# Side-chain swaps in a nanobody designed against NlpE

The target was the copper resistance protein NlpE from *Candidatus* Ornithobacterium hominis.

Target sequence: MSTKKDVNANIEDEDNDKIHFQDSKIWQGRYSGILPCSDCDGIEIIIFLKPKKKYTLQMSYLNSSEPEVKEKGSFSWLDANNILFDNEEAMEFMVGEDRLWLLKSKAIPEMKLANNAQYILQKNEKP

Starting nanobody, numbered sequentially along the chain: QVQLVESGGGLVQAGGSLRLSCAASGSTISILNVGWYRQAPGKQREVVATSTPRGTTNYADSVKGRFTISRDNDKNTVDLQMNNLKPEDTADYYCRAGYLLAYASGSGYWGQGTQVTVSS

Predicted complex (target, then binder):
């Protein structure tokens, strides 16, 4: 009864799948994109999803005198794939391995968000 | 369905003061980003001052120390106190309100504007 057998069996079968699925940290990181803008050339948005379900959000309005916006707060998991920010906008995102989909916001009709690549933020950070 | 009505503009001599007020109806400003903007003839509209629900304010460099944006959630108004006015402050002043992403959908609201003229 070798510790080698126990280590190999535990590492390869169930513990690795549970750790990666349930304890994954792949959602953490920096996500960015350029949103449409009605009165400017675009809105650069940068979101950090951080440990302890914290976020920061930064927006810059391209070719505009509108000031940069910075916000931080907390998010909650609505289900295995979706998060809700605690901001007044009530932003909801679907989380993927390398992107966020903006699914809901009080400012944007859901019809404009559906199937629209302009509301997808790409993950740009890698450790 | 939010309506914004500005008031308080007028003619004032350089060095004087004015207080602009923006009365909102149809929604409470306590959950909205609000701001004052201005446009002089032949120029692009520019930001003057902004305020977020979380208490962050921003001012254009040209007005810092002279202008103050404030909210009155009970009256549902946002005001701009303008002190030490200069001729270059002459413009139409507009109030805006909306959610953070309102620019992304064009869903923000503008008032009709109020004229400020500063004579030398």
């Amino acid at each position: 009864m070798s510790t080698k057998k126990d280590v190999n069996a535990n590492i390869e079968d169930e513990d690795n799948d549970k750790i990666h699925f349930q304890d994954s940290k792949i959602w953490q990181g920096r996500y960015s994109g350029i949103l449409p803008c009605s009165d400017c050339d675009g809105i650069e948005i940068i979101i950090f999803l951080k440990p302890k379900k914290k976020y920061t959000l930064q927006m810059s309005y391209l070719n505009s005198s509108e000031p940069e916006v910075k916000e931080k707060g907390s998010f909650s998991w609505l289900d295995a794939n979706n998060i809700l920010f605690d901001n007044e906008e009530a932003m909801e995102f679907m989380v993927g391995e390398d992107r966020l989909w903006l699914l809901k916001s009080k400012a944007i009709p859901e019809m404009k968000l559906a199937n629209n690549a302009q509301y997808i933020l790409q993950k740009n950070e890698k450790p | 369905q939010v309506q914004l009505v500005e008031s308080g503009g007028g003619l004032v001599q350089a060095g004087g003061s004015l207080r602009l007020s923006c009365a909102a109806s149809g929604s409470t400003i306590s959950i909205l980003n609000v701001g004052w903007y201005r446009q002089a003839p032949g120029k692009q509209r520019e930001v003057v001052a902004t305020s977020t629900p979380r208490g962050t304010t921003n001012y254009a460099d040209s007005v810092k120390g002279r202008f103050t944006i404030s909210r009155d959630n009970d009256k549902n108004t946002v005001d701009l106190q303008m002190n030490n006015l200069k001729p270059e402050d002459t413009a139409d002043y507009y109030c805006r309100a909306g959610y953070l992403l309102a620019y992304a959908s064009g869903s923000g609201y503008w008032g009709q504007g109020t004229q400020v003229t500063v004579s030398s």

All structures and outcomes described here were computed, and none was measured in an experiment.

## Step 1: Ser105Glu

Ser105, in the binder's CDR3 loop, was swapped for glutamate. It had touched target Ile108 and hydrogen-bonded to the backbone of target Ala107, while its own backbone bonded to target Lys112.

The prediction was essentially unchanged, so the starting design remained the running best. Glutamate kept the Ile108 contact and traded the old bonds for one to target Tyr119. Elsewhere, backbone bonds to target Ser38 and Ser65 disappeared. Gains and losses may have canceled.

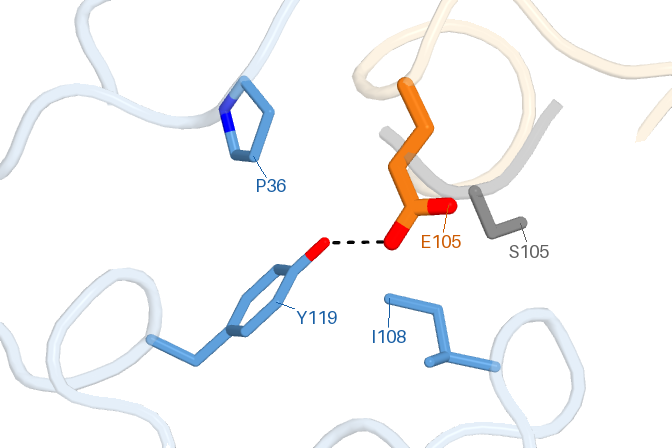
Ser105Glu near target Pro36, Ile108 and Tyr119, with the old binder laid onto the new pose (old side chain gray, new orange, target residues blue). Here and below, any dashes link polar atoms that lie close in one sampled model; the text goes by what most predictions agree on, which may be fewer bonds.

## Step 2: Leu100Arg

Arginine replaced CDR3 Leu100, which had rested against Leu57, Met59 and Val69 on the target's strands.

The swap was strongly disfavored by the calculation and was dropped. Arginine formed a salt bridge with target Glu71 but lost Leu57, and binder Tyr103 lost its backbone-to-backbone bond with target Ser38. Placing a charge on this hydrophobic patch probably cost more than the salt bridge returned.

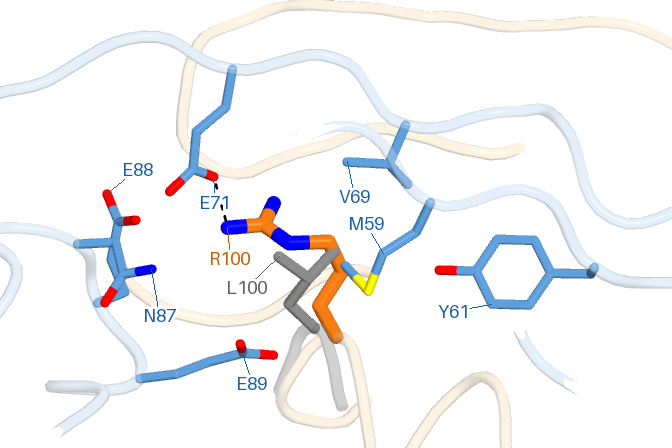
Leu100Arg with target Met59, Val69, Glu71 and Glu89.

## Step 3: Arg54Ser

CDR2 Arg54 was shortened to serine. It had formed salt bridges with target Asp86 and Glu88, bonded to the target backbone at Lys72 and Asp86, and touched Glu71 and Asn87.

The variant was predicted to bind more weakly, so arginine stayed. Serine made no lasting contact, presumably lacking the reach and positive charge that suited this acidic patch.

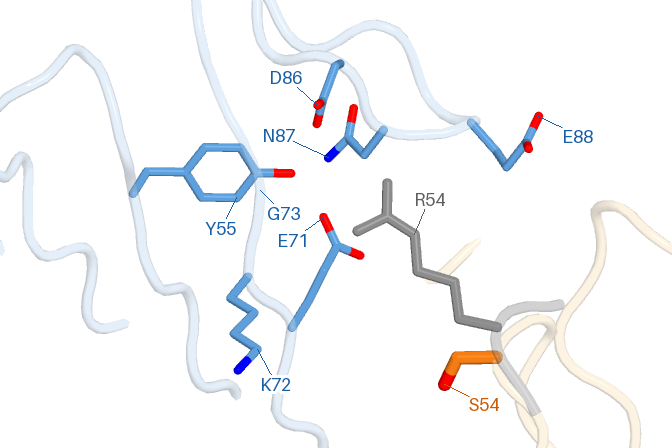
Arg54Ser with target Glu71, Lys72, Asp86 and Glu88.

## Step 4: Ala102Ser

CDR3 Ala102, which had only grazed target Glu89 and Ala107, was changed to serine.

The swap came out ahead in the prediction and entered the running best. Serine grazed the same residues, so the contacts did not explain the gain.

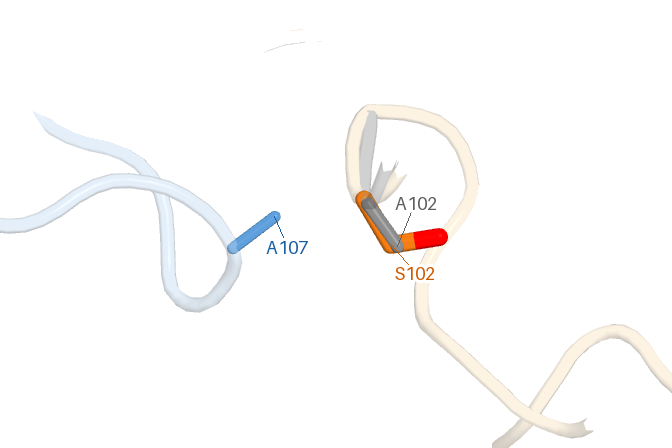
Ala102Ser beside target Ala107.

## Step 5: Tyr103His

Histidine replaced CDR3 Tyr103. The tyrosine had lain against target Asp39, Tyr61 and Glu66, hydrogen-bonding to Glu66 and, through its backbone, to target Ser38.

This swap was predicted to boost binding and was carried forward with Ser102. Histidine kept those neighbors and the Ser38 bonding, but bonded to Asp39 in place of Glu66. New backbone bonds joined binder Gly106 to target Ser38 and binder Leu100 to target Tyr61, although Leu100 lost touch with target Leu57. The smaller polar ring may have let the loop settle more snugly.

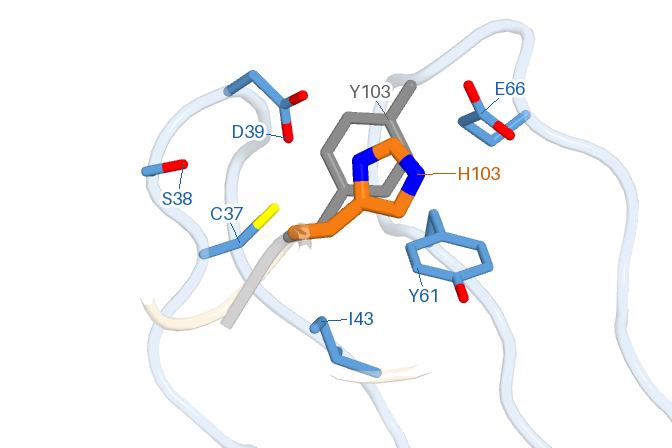
Tyr103His with target Ser38, Asp39, Tyr61 and Glu66.

## Step 6: Tyr99Gly

CDR3 Tyr99, which had contacted target Glu88, Glu89, Lys106 and Ala107, was reduced to glycine.

The variant came out about level with the running best and was not adopted. Glycine only brushed Glu89, while neighboring binder Leu100 gained target Leu57 and Glu89 contacts but lost Val69 and its bond to Tyr61. Either the ring had contributed little or this rearrangement made up for it.

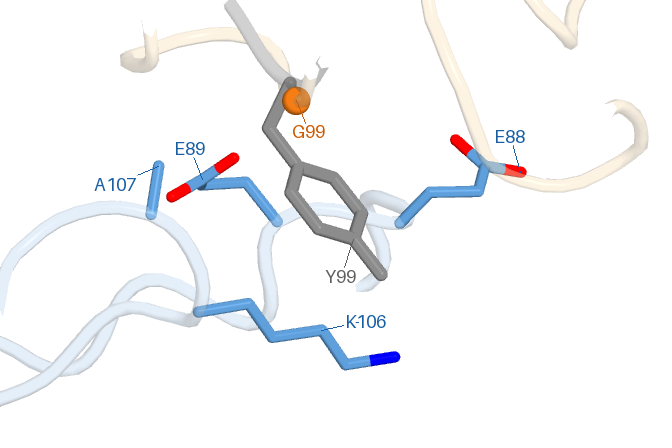
Tyr99Gly with target Glu88, Glu89, Lys106 and Ala107.

## Step 7: Leu101Ile

CDR3 Leu101 was swapped for its isomer, isoleucine. Leucine had nestled among target Met59, Glu89, Met91 and Ile108, with its backbone bonded to Glu89.

The variant was predicted to bind much more weakly and was discarded. Isoleucine kept the backbone bond but lost its packing against Glu89 and Met91. It branches at the beta carbon, closer to the backbone than leucine does, and that shape probably fitted the site poorly.

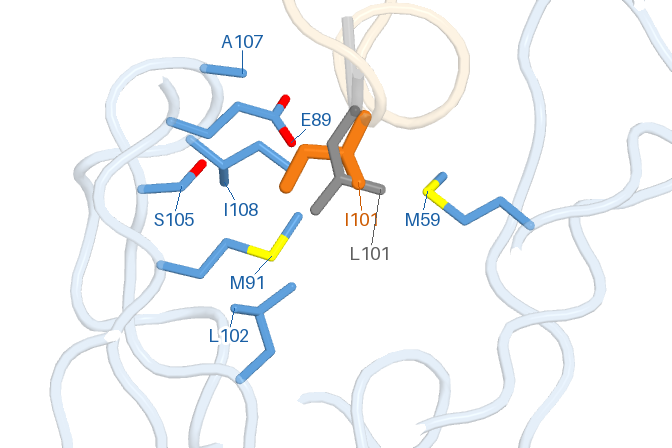
Leu101Ile among target Met59, Glu89, Met91 and Ile108.

## Step 8: Leu101Val

The same leucine, lying against target Met59, Glu89, Met91 and Ile108, was next changed to valine.

This swap came out far behind in the prediction, and leucine stayed. Valine touched Glu89 and Ile108 but neither methionine. Both beta-branched and shorter, it likely left the hydrophobic site underfilled.

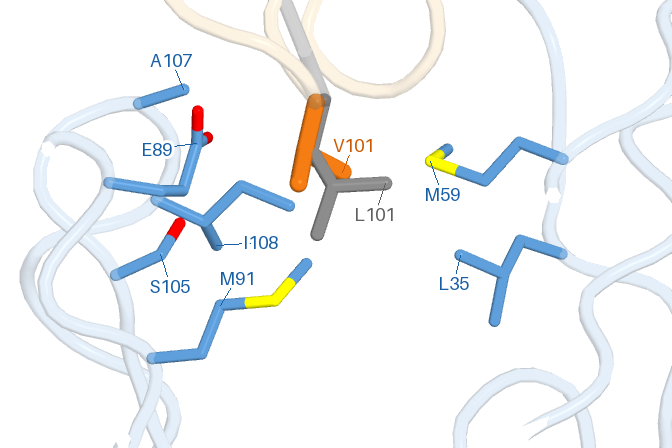
Leu101Val among target Met59, Glu89, Met91 and Ile108.

## Step 9: Ile31Thr

Threonine replaced CDR1 Ile31, which had leaned on target Glu88.

The calculation favored the swap, and Thr31 joined Ser102 and His103 in the running best. Threonine still touched Glu88, while binder Arg54 lost its salt bridge to target Asp86. A small polar group may suit an acidic neighbor better than a hydrocarbon does, but no new contact accounted for the gain.

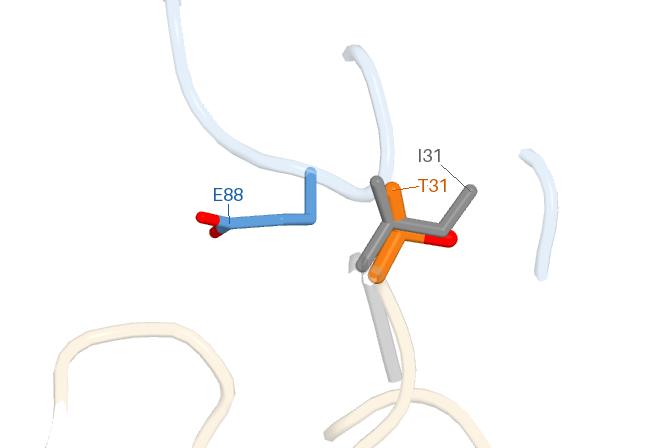
Ile31Thr beside target Glu88.

## Step 10: His103Leu

CDR3 His103 was changed to leucine. It had hydrogen-bonded to target Asp39 and rested against that residue, Tyr61 and Glu66.

The swap was predicted to diminish binding and was dropped. Leucine kept Tyr61, Glu66 and the backbone bonding to target Ser38, but lost Asp39 entirely, and binder Gly106 lost its bond to Ser38. A likely cause was that leucine's side chain cannot donate a hydrogen bond to the aspartate.

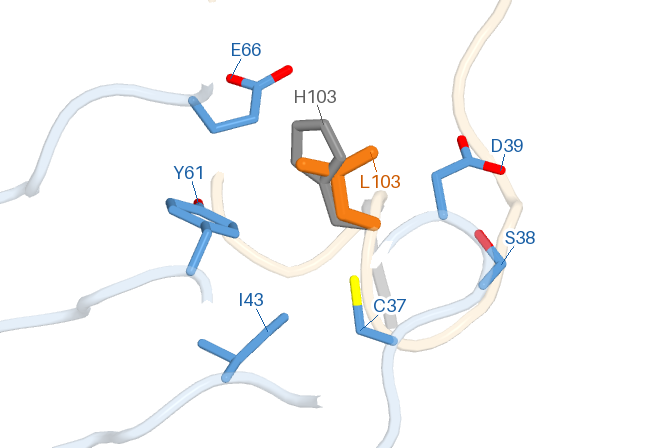
His103Leu with target Ser38, Asp39, Tyr61 and Glu66.

## Step 11: Leu101Ile

Isoleucine was tried again at binder position 101, now with Thr31 present. Leucine had still been touching target Met59, Glu89, Met91 and Ile108.

The calculation disfavored the swap, though less sharply than before, and the running best stood. This time isoleucine retained Met91 and added target Ala107, but again lost the packing against Glu89. Losing Met91 therefore could not be the whole explanation. Beta branching, shared by every variant tried here, was the more consistent suspect.

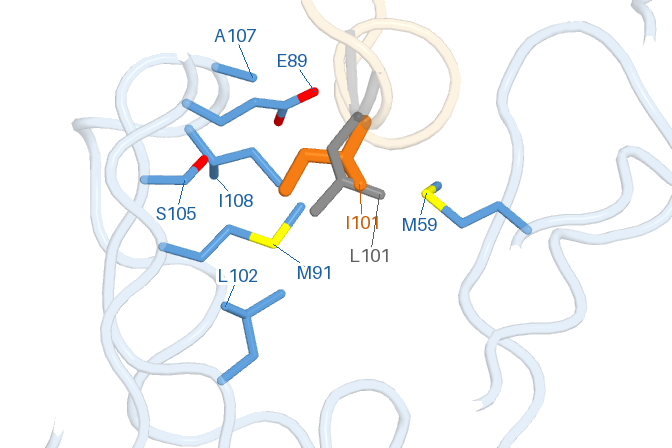
Leu101Ile with target Met59, Glu89, Met91, Ala107 and Ile108.

## Step 12: His103Tyr

Binder His103, hydrogen-bonded to target Asp39, was returned to the original tyrosine.

The reversal came out behind in the prediction, so histidine remained. Tyrosine still touched Asp39 but bonded to target Glu66 instead, and the bond from binder Gly106 to target Ser38 vanished. As with leucine, this suggested that histidine's advantage lay in the Asp39 bond and the accompanying fit of the loop.

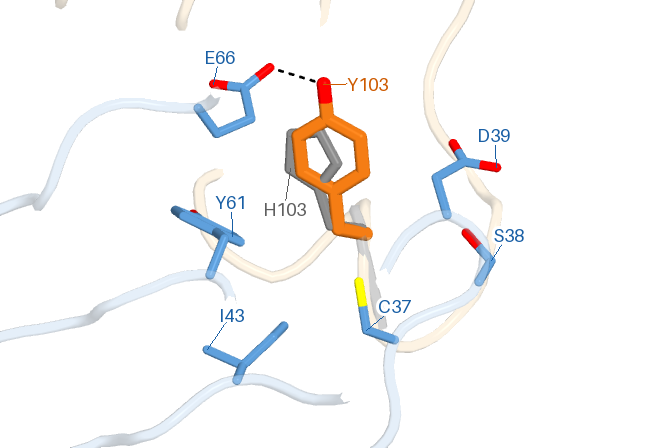
His103Tyr with target Ser38, Asp39, Tyr61 and Glu66.

## Step 13: Ala104Arg

Arginine replaced CDR3 Ala104, which had lightly touched target Pro36, Cys37, Ser38, Ile43, Ile108 and Tyr119.

The swap was predicted to diminish binding greatly and was rejected. Arginine pressed against Pro36, Ile108 and Tyr119, bonding to Tyr119 and, backbone to backbone, to Ser38. However, binder Arg54, Leu101 and Ser105 each gave up an interaction. The confined, largely nonpolar space probably could not accept a long charged side chain without disturbing the rest of the interface.

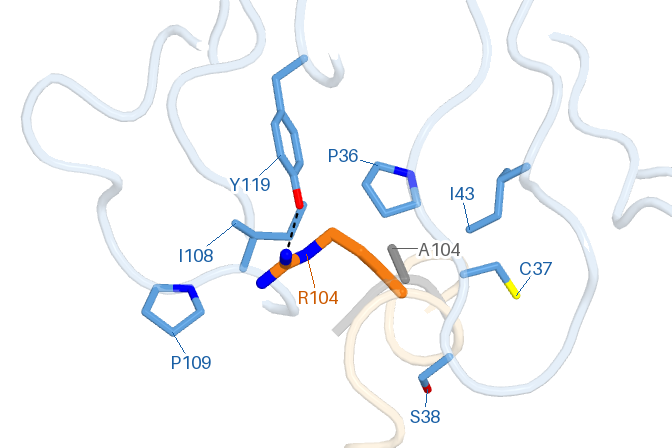
Ala104Arg among target Pro36, Ser38, Ile108 and Tyr119.

## Step 14: Ser102Thr

CDR3 Ser102, by then in faint contact with target Ser38 and Ala107, became threonine.

The variant was predicted to bind more weakly, and serine was kept. Threonine added only a glancing contact with target Glu89, which did not explain the loss. Its extra methyl group may have affected the loop's conformation.

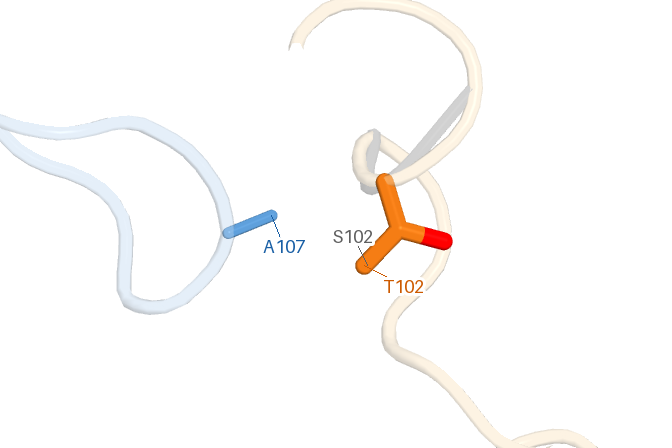
Ser102Thr beside target Ala107.

## Step 15: Ser107Met

Methionine replaced the binder's CDR3 Ser107, which had hydrogen-bonded to the backbone of target Ala107.

The prediction showed no clear difference, and the running best was retained. Methionine gave up the bond and lay against target Pro109, apparently an even exchange.

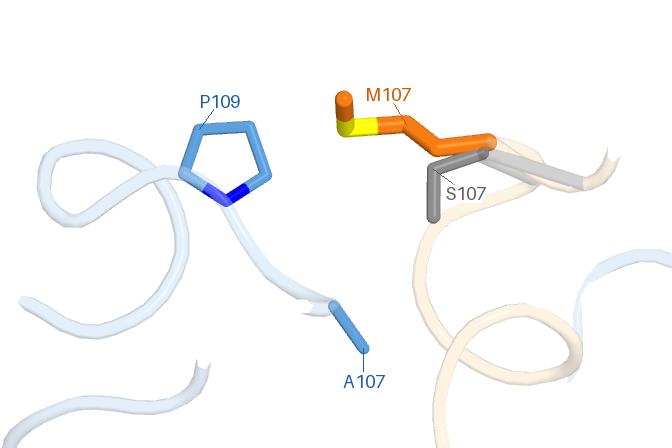
Ser107Met with target Ala107 and Pro109.

## The resulting design: Ile31Thr, Ala102Ser and Tyr103His

The best design overall carried these three swaps and came out far ahead of the starting nanobody in the prediction, with a confidently modelled interface.

Final sequence: QVQLVESGGGLVQAGGSLRLSCAASGSTISTLNVGWYRQAPGKQREVVATSTPRGTTNYADSVKGRFTISRDNDKNTVDLQMNNLKPEDTADYYCRAGYLLSHASGSGYWGQGTQVTVSS

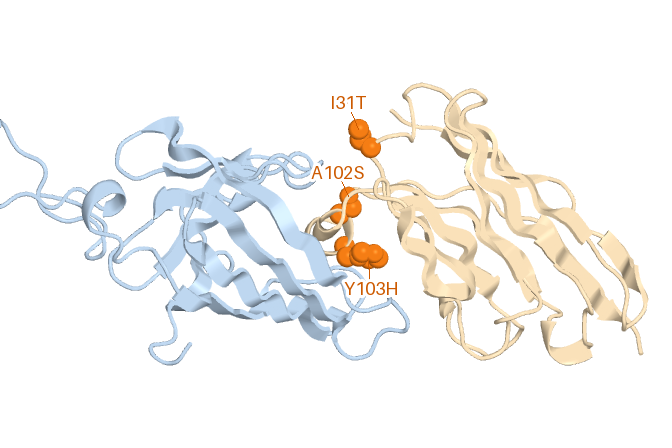
The whole final complex, with the target pale blue, the binder pale orange and the side chains changed by Ile31Thr, Ala102Ser and Tyr103His as orange spheres.

## What the predictions favored against NlpE

CDR3 carried most of the modelled interface. The predictions favored leucine at binder positions 100 and 101, over the hydrophobic patch around target Met59, and histidine at 103, bonded to target Asp39. In CDR2, they favored the long, positive Arg54 beside target Glu88. The binder's framework residues Tyr37 and Val47 also made contact but were never varied.

Small side chains were preferred at several lightly engaged binder positions: threonine at 31, serine at 102 and alanine at 104. Positions 99, 105 and 107 each tolerated the one swap tried, without gain.

The predictions argued against arginine at 100 or 104, beta branching at 101 or 102, shortening Arg54 to serine, and replacements at 103 that gave up the bond to target Asp39.